# Side-chain choices in a minibinder against a haloacid dehalogenase

Target, a haloacid dehalogenase from Actinomycetota: MTTNKRALILDFDGTIIDTESPAYESTARIWTDYGVEFPTDWWLKGMGTDRKSTWVQELENRLGGVIDQDSVMGERQRIKNQLTEEQPVLPGVIELLDAAEQRGIATAIGSSSPHSWVDHHLKRVGLYERFSYVVCRDDVGGVSKPAPDVFLRALELLKVEAGSAAVVEDSPNGLKAALAAGIRTVVVPNPLVESLNFSGAFARYKSLDVLPAGELLDLVFGELN

Starting minibinder, 80 residues: SLEEVRALSPEQQQELLASIRQIRQAADREAATPAGAGDPAIANFLAYMDDLEDEQGANGLPFLAQASEAVRRYRRRRAR

The site spans target helices and loops. Binder helix 2 lies against target R137, D138 and the G141–V143 loop. Helix 3 reaches target R51, T54, W55 and the helix carrying D70, M73 and R76, with binder helix 4 alongside.

All structures and effects on binding here are computed predictions, not measurements. Each variant is compared with its parent, the best design so far, and its substitutions are kept only if it improves on that parent.

## Helices 2 and 3

In what direction, if any, would R24E with Y48L move binding?

Sharply downward, by prediction. In the parent, binder R24 rests against target R137 despite their like charges, and binder Y48 covers target T54 and M73. Glutamate might seem a better partner for an arginine, but the variant cannot be placed reliably on the target, and neither substitution can be blamed alone.

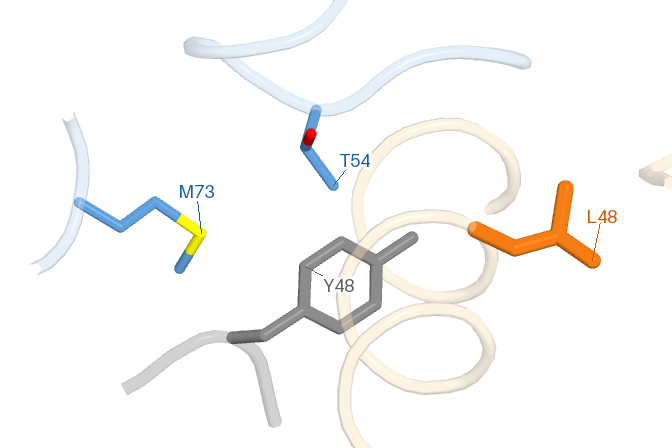
Y48L is laid onto the parent's pose near target T54 and M73, with the old side chain gray, the new one orange and target residues blue. The close-ups each come from a single predicted structure, whose polar contacts are dashed; the text follows the consensus of the predictions, so the two can differ.

What's the binding verdict on D50Q?

Indifferent: no real change is predicted. Binder D50 forms a salt bridge with target R137, which the neutral glutamine only grazes. This bridge seems dispensable, perhaps because binder D28 also pairs with that arginine.

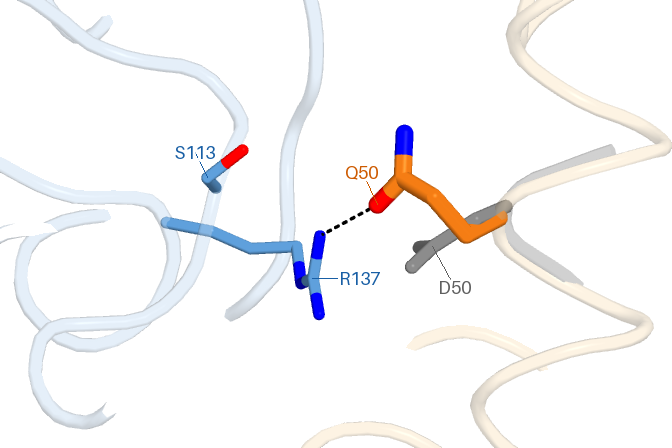
D50Q is shown with target S113 and R137.

Does D28A with L52P render the binder less effective?

Yes, it is predicted to be far less effective, and no dependable bound arrangement emerges. Alanine removes the charge that pairs binder D28 with target R137. Binder L52 hardly reaches target T54, but proline there could disrupt helix 3. Either change might be responsible.

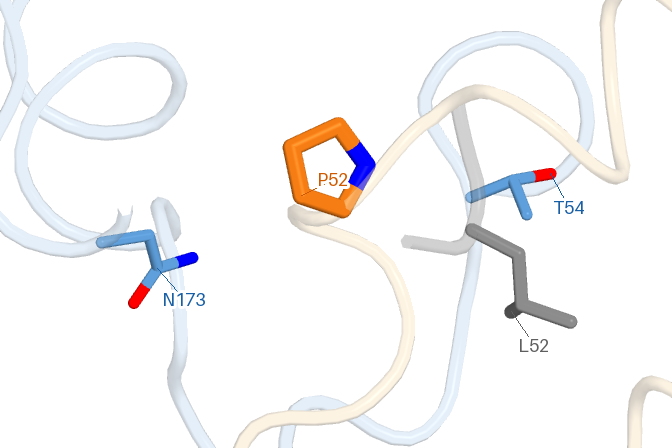
L52P is laid onto the parent's pose near target T54 and N173.

How would binding shift if the binder took on D28N and E55D?

It would probably not shift, according to the model. Binder N28 gives up the salt bridge to target R137, while the shorter D55 keeps the bridge to target R51 but loses the hydrogen bond to target W55's backbone. New bridges from binder E53 to target R137 and binder R73 to target D70 may compensate.

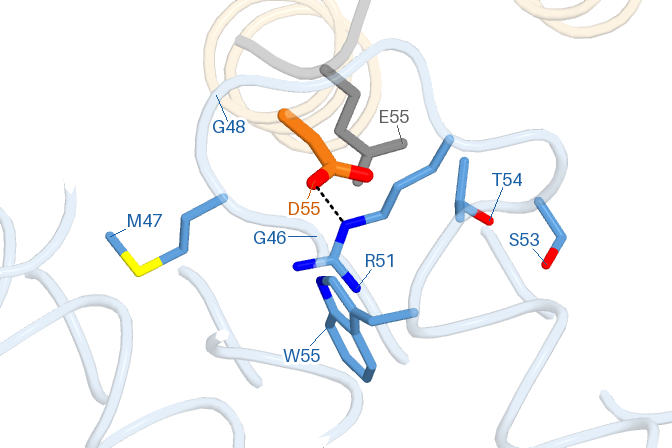
E55D is shown with target G48, R51, T54 and W55.

Is the interaction likely to be reinforced by Y48R with Q56F?

No, it is expected to stay much as it is. Binder R48 keeps tyrosine's contact with target M73 and exchanges target T54 for a hydrogen bond to Q69. Binder F56 trades a hydrogen bond to target R51's backbone for packing against target R51, S53 and T54. Binder R73 also pairs with target D70. Gains and losses may cancel.

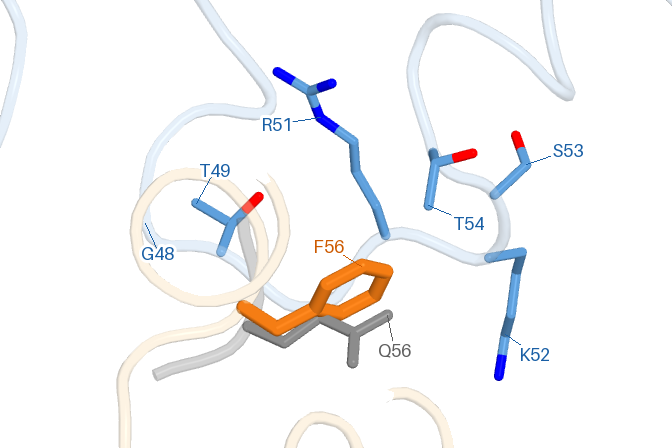
Q56F is shown with target R51, S53 and T54.

Does R24A with E55R leave binding better or worse than the parent's?

Far worse in the prediction, which finds no convincing complex. Alanine cannot reproduce binder R24's packing on target R137, and E55R puts a positive charge where an acid pairs with target R51. Repulsion is plausible, though the two effects cannot be separated.

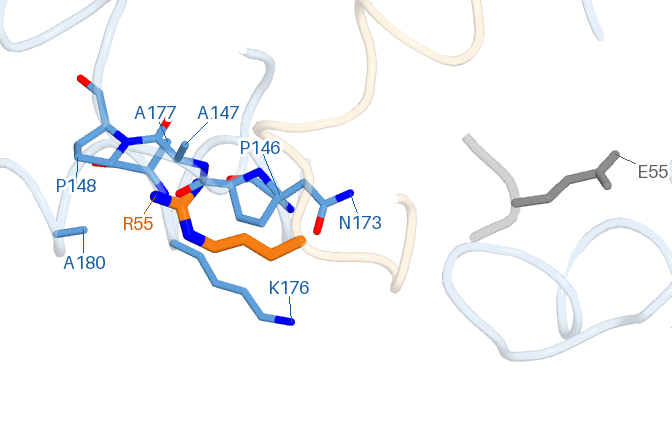
E55R is laid onto the parent's pose, with target P146, N173 and K176 drawn.

In what direction, if any, would Q25Y move binding?

In neither; predicted binding stays about level. Binder Q25 hydrogen-bonds to the backbone of target D138 and touches G141. Tyrosine instead lies across target D138, G141 and G142, and the broader contact may just offset the lost bond.

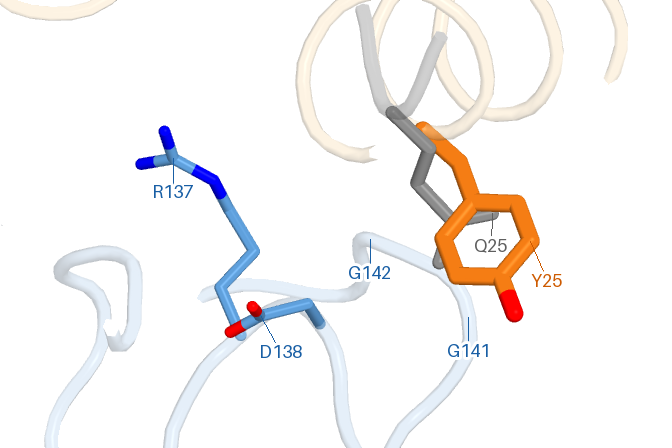
Q25Y is shown with target R137, D138, G141 and G142.

What's the verdict on R24G with Q25S?

Unfavorable: weaker binding is predicted. Binder G24 loses arginine's hold on target R137, and S25 bonds to the target backbone at G142 instead of D138. Reduced packing could explain this, as could glycine's tendency to loosen a helix.

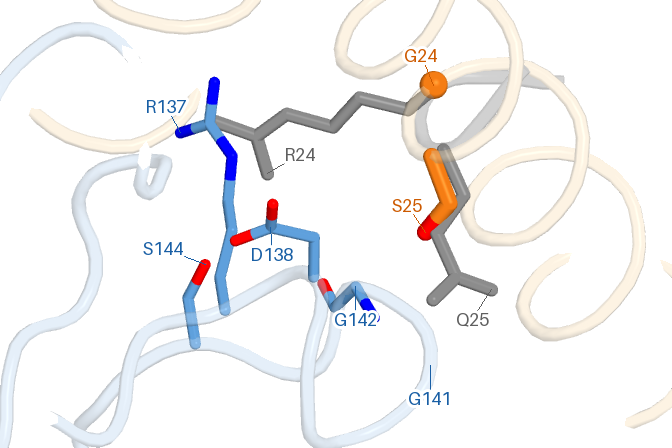
R24G and Q25S are shown with target R137, D138 and G142.

Does R21A with R24M make the binder less effective?

Yes, much less so, as modelled. In the parent, binder R21 lies on target G142 and V143, and binder R24 on target R137. Long, charged side chains may help seat helix 2, but the variant yields no trustworthy placement to show which loss matters.

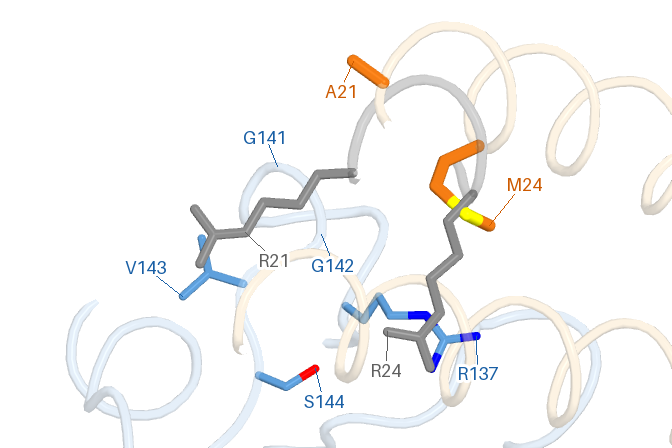
R21A and R24M are laid onto the parent's pose near target R137, G142 and V143.

## Around target D70

How would binding shift with R77H?

Hardly at all, the prediction suggests. On binder helix 4, histidine replaces arginine's salt bridge to target D70 with a hydrogen bond. Binder R73 picks up a bridge to the same aspartate, possibly covering the loss.

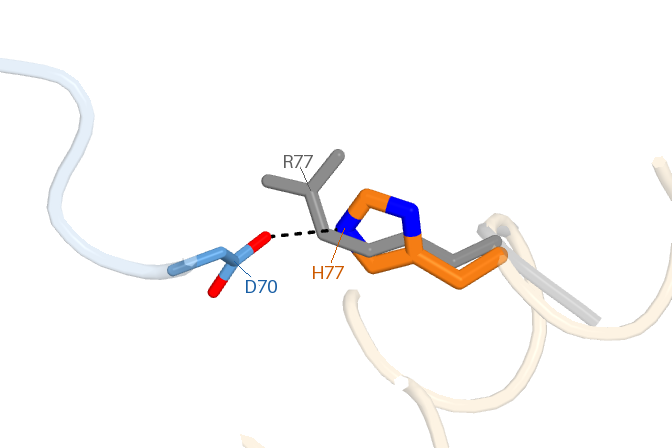
R77H is shown with target D70.

Is N44S likely to reinforce the interaction?

Yes, predicted binding improves, and this variant becomes the parent. Like asparagine, binder S44 sits against target D70 and bonds to its backbone, but it also hydrogen-bonds to the side chain. The small hydroxyl group may fit this spot better. Binder Y48 gains contact with target V56 as well.

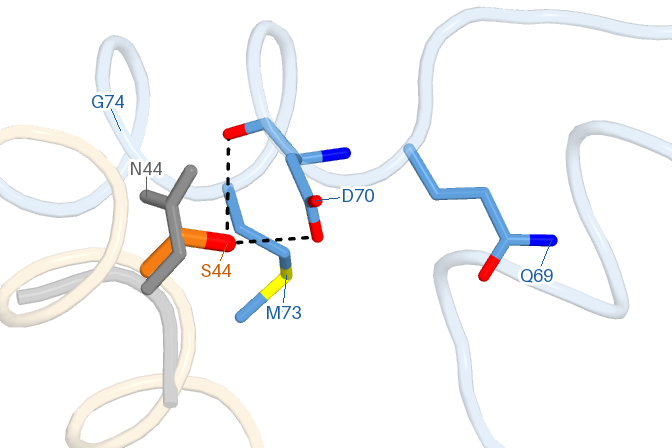
N44S is shown with target Q69, D70, M73 and G74.

## The binder loop and the helices before it

Does G57S leave binding better or worse than the parent's?

Neither; computed binding looks about equal. Binder G57, in the loop after helix 3, only brushes target T49 and N173. Serine makes a backbone hydrogen bond with target D50, and the contacts do not explain why this brings no gain.

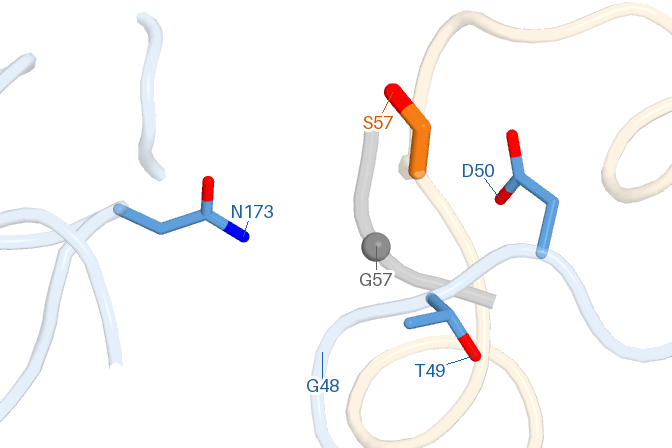
G57S is shown with target T49, D50 and N173.

In what direction, if any, would Q25L move binding?

Upward, by prediction, so L25 joins S44 in the parent. Leucine keeps glutamine's packing on target G141 and G142 and extends it to R137. A nonpolar side chain plausibly suits the exposed glycine backbone and the arginine's hydrocarbon stem. Tyrosine, which brings no gain at this position, lacks that arginine contact.

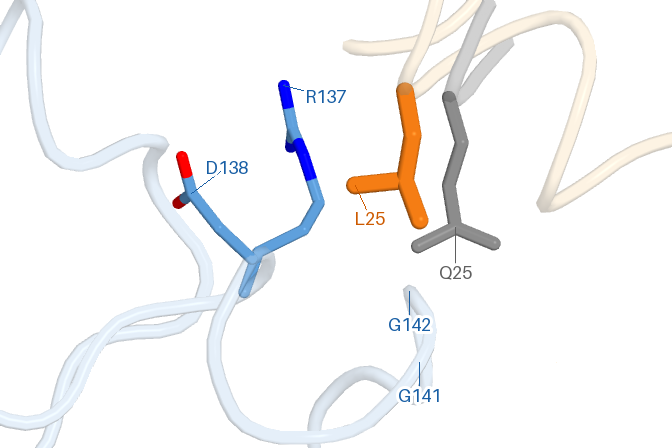
Q25L is shown with target R137, D138, G141 and G142.

What's the binding verdict on Y48R with A58G?

Favorable: stronger binding is predicted, and both substitutions carry forward. Where tyrosine leans on target T54, binder R48 hydrogen-bonds to target Q69, forms a salt bridge with D70 and packs against M73. Binder G58, like alanine, only skims the target near P146, while binder E55 gains a backbone-to-backbone hydrogen bond with target G48. Charge pairing and a more flexible loop could both contribute. Y48R cannot take sole credit, especially as its earlier pairing with Q56F brings no improvement.

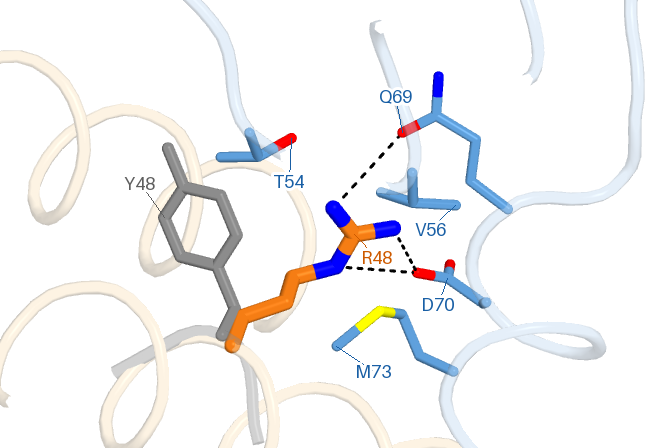
Y48R is shown with target T54, Q69, D70 and M73.

## Around target R137, R51 and M73

Does D28Q with E55Y render the binder less effective?

Yes, modelled binding is far weaker. Binder Q28 reduces the salt bridge with target R137 to a hydrogen bond, and binder L25 loses its packing there. Binder Y55 lies against target M47 and R51 but forfeits the R51 salt bridge and the backbone bond to target G48. Since D28N with E55D is tolerated in an earlier parent, the acid at binder position 55 may be the costlier loss, though no variant isolates it.

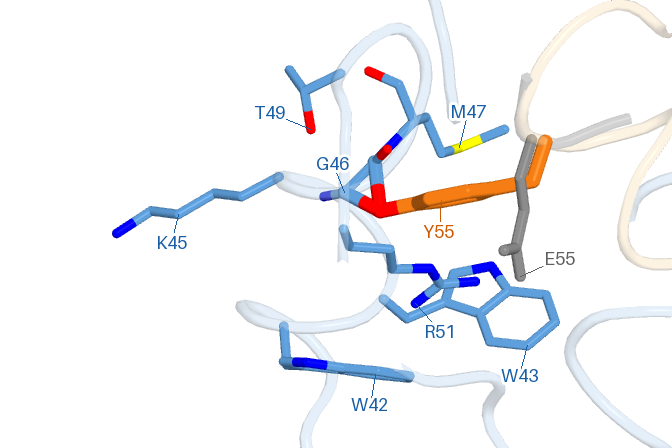
E55Y is shown with target G46, M47, T49 and R51.

How would binding shift if the binder took on L25I?

It would be expected to weaken. Binder L25 spans target R137, D138, G141 and G142, whereas isoleucine keeps only the glycines. The two side chains are equal in size, so shape is the likely cause: isoleucine branches closer to the backbone.

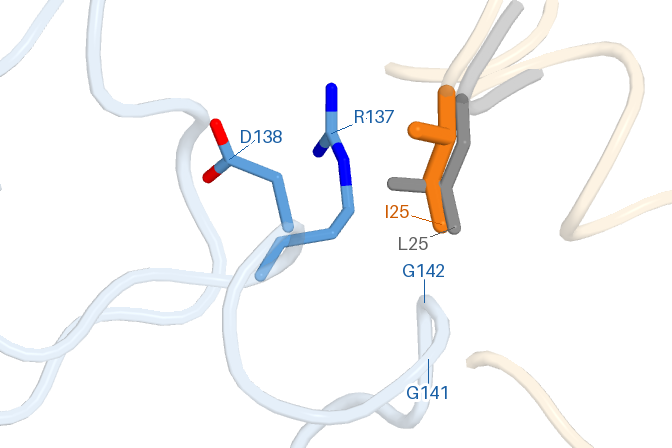
L25I is shown with target R137, D138, G141 and G142.

Is the interaction likely to be reinforced by R24W with D51L?

No, it is predicted to be badly undermined, with no credible docking. Leucine can supply neither binder D51's hydrogen bond to target W55 nor its salt bridge with target R76. Tryptophan puts a bulky ring where binder R24 meets target R137. Either could unseat the binder.

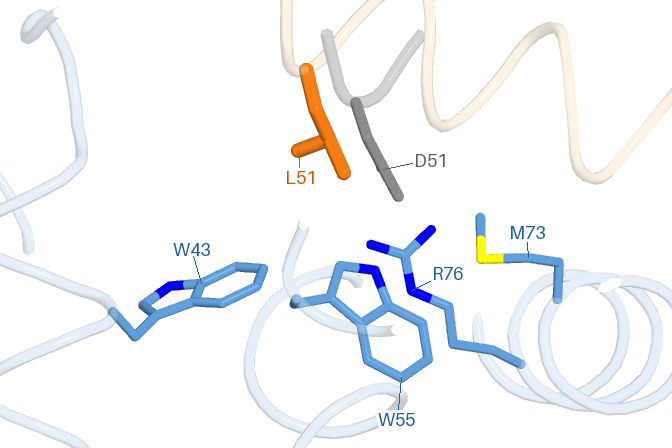
D51L is laid onto the parent's pose near target W43, W55, M73 and R76.

Does R48G leave binding better or worse than the parent's?

Worse, as computed. Glycine loses the bonds to target Q69 and D70 and scarcely reaches M73, and binder E55 loses its backbone bond to target G48. This suggests the arginine contributes, although glycine may also destabilize helix 3.

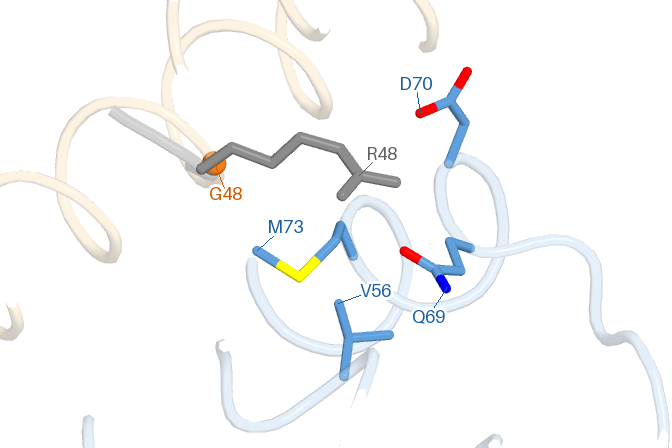
R48G is shown with target V56, Q69, D70 and M73.

## The whole interface

The best design carries Q25L, N44S, Y48R and A58G, and its predicted binding is far better than the starting design's, with a confidently modelled interface.

Its sequence: SLEEVRALSPEQQQELLASIRQIRLAADREAATPAGAGDPAIASFLARMDDLEDEQGGNGLPFLAQASEAVRRYRRRRAR

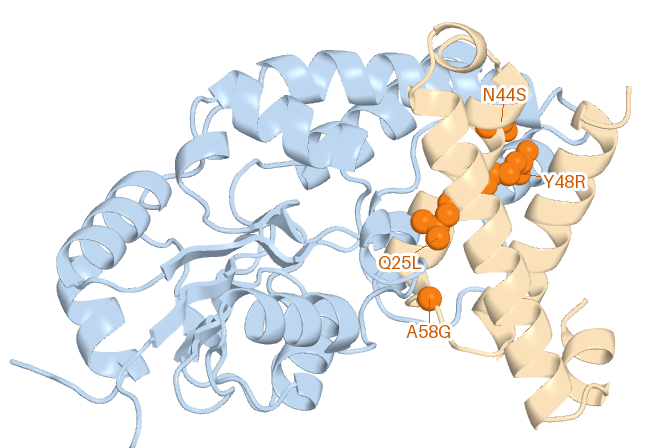
The final complex shows the target in pale blue and the binder in pale orange, with side chains that differ from the start as orange spheres.

On binder helix 2, the predictions favor leucine at 25, reaching from target R137 to the adjacent glycines, with arginines at 21 and 24 and D28 retained. Every variant that replaces binder R24 fares worse, though always alongside another substitution.

On helix 3, they favor a small hydrogen-bond donor, serine, at 44 and a long, positive arginine at 48, both facing target D70, together with glycine at loop position 58. They also appear to favor acids at binder 51 and 55, opposite target R76 and R51, although that evidence comes from paired substitutions. Binder positions 50, 57 and 77 tolerate the polar replacements tried.

The predictions argue against isoleucine at binder 25 and glycine at 48 and, less certainly, against proline within helix 3, replacing the helix 2 arginines, or removing the negative charge at 51 or 55.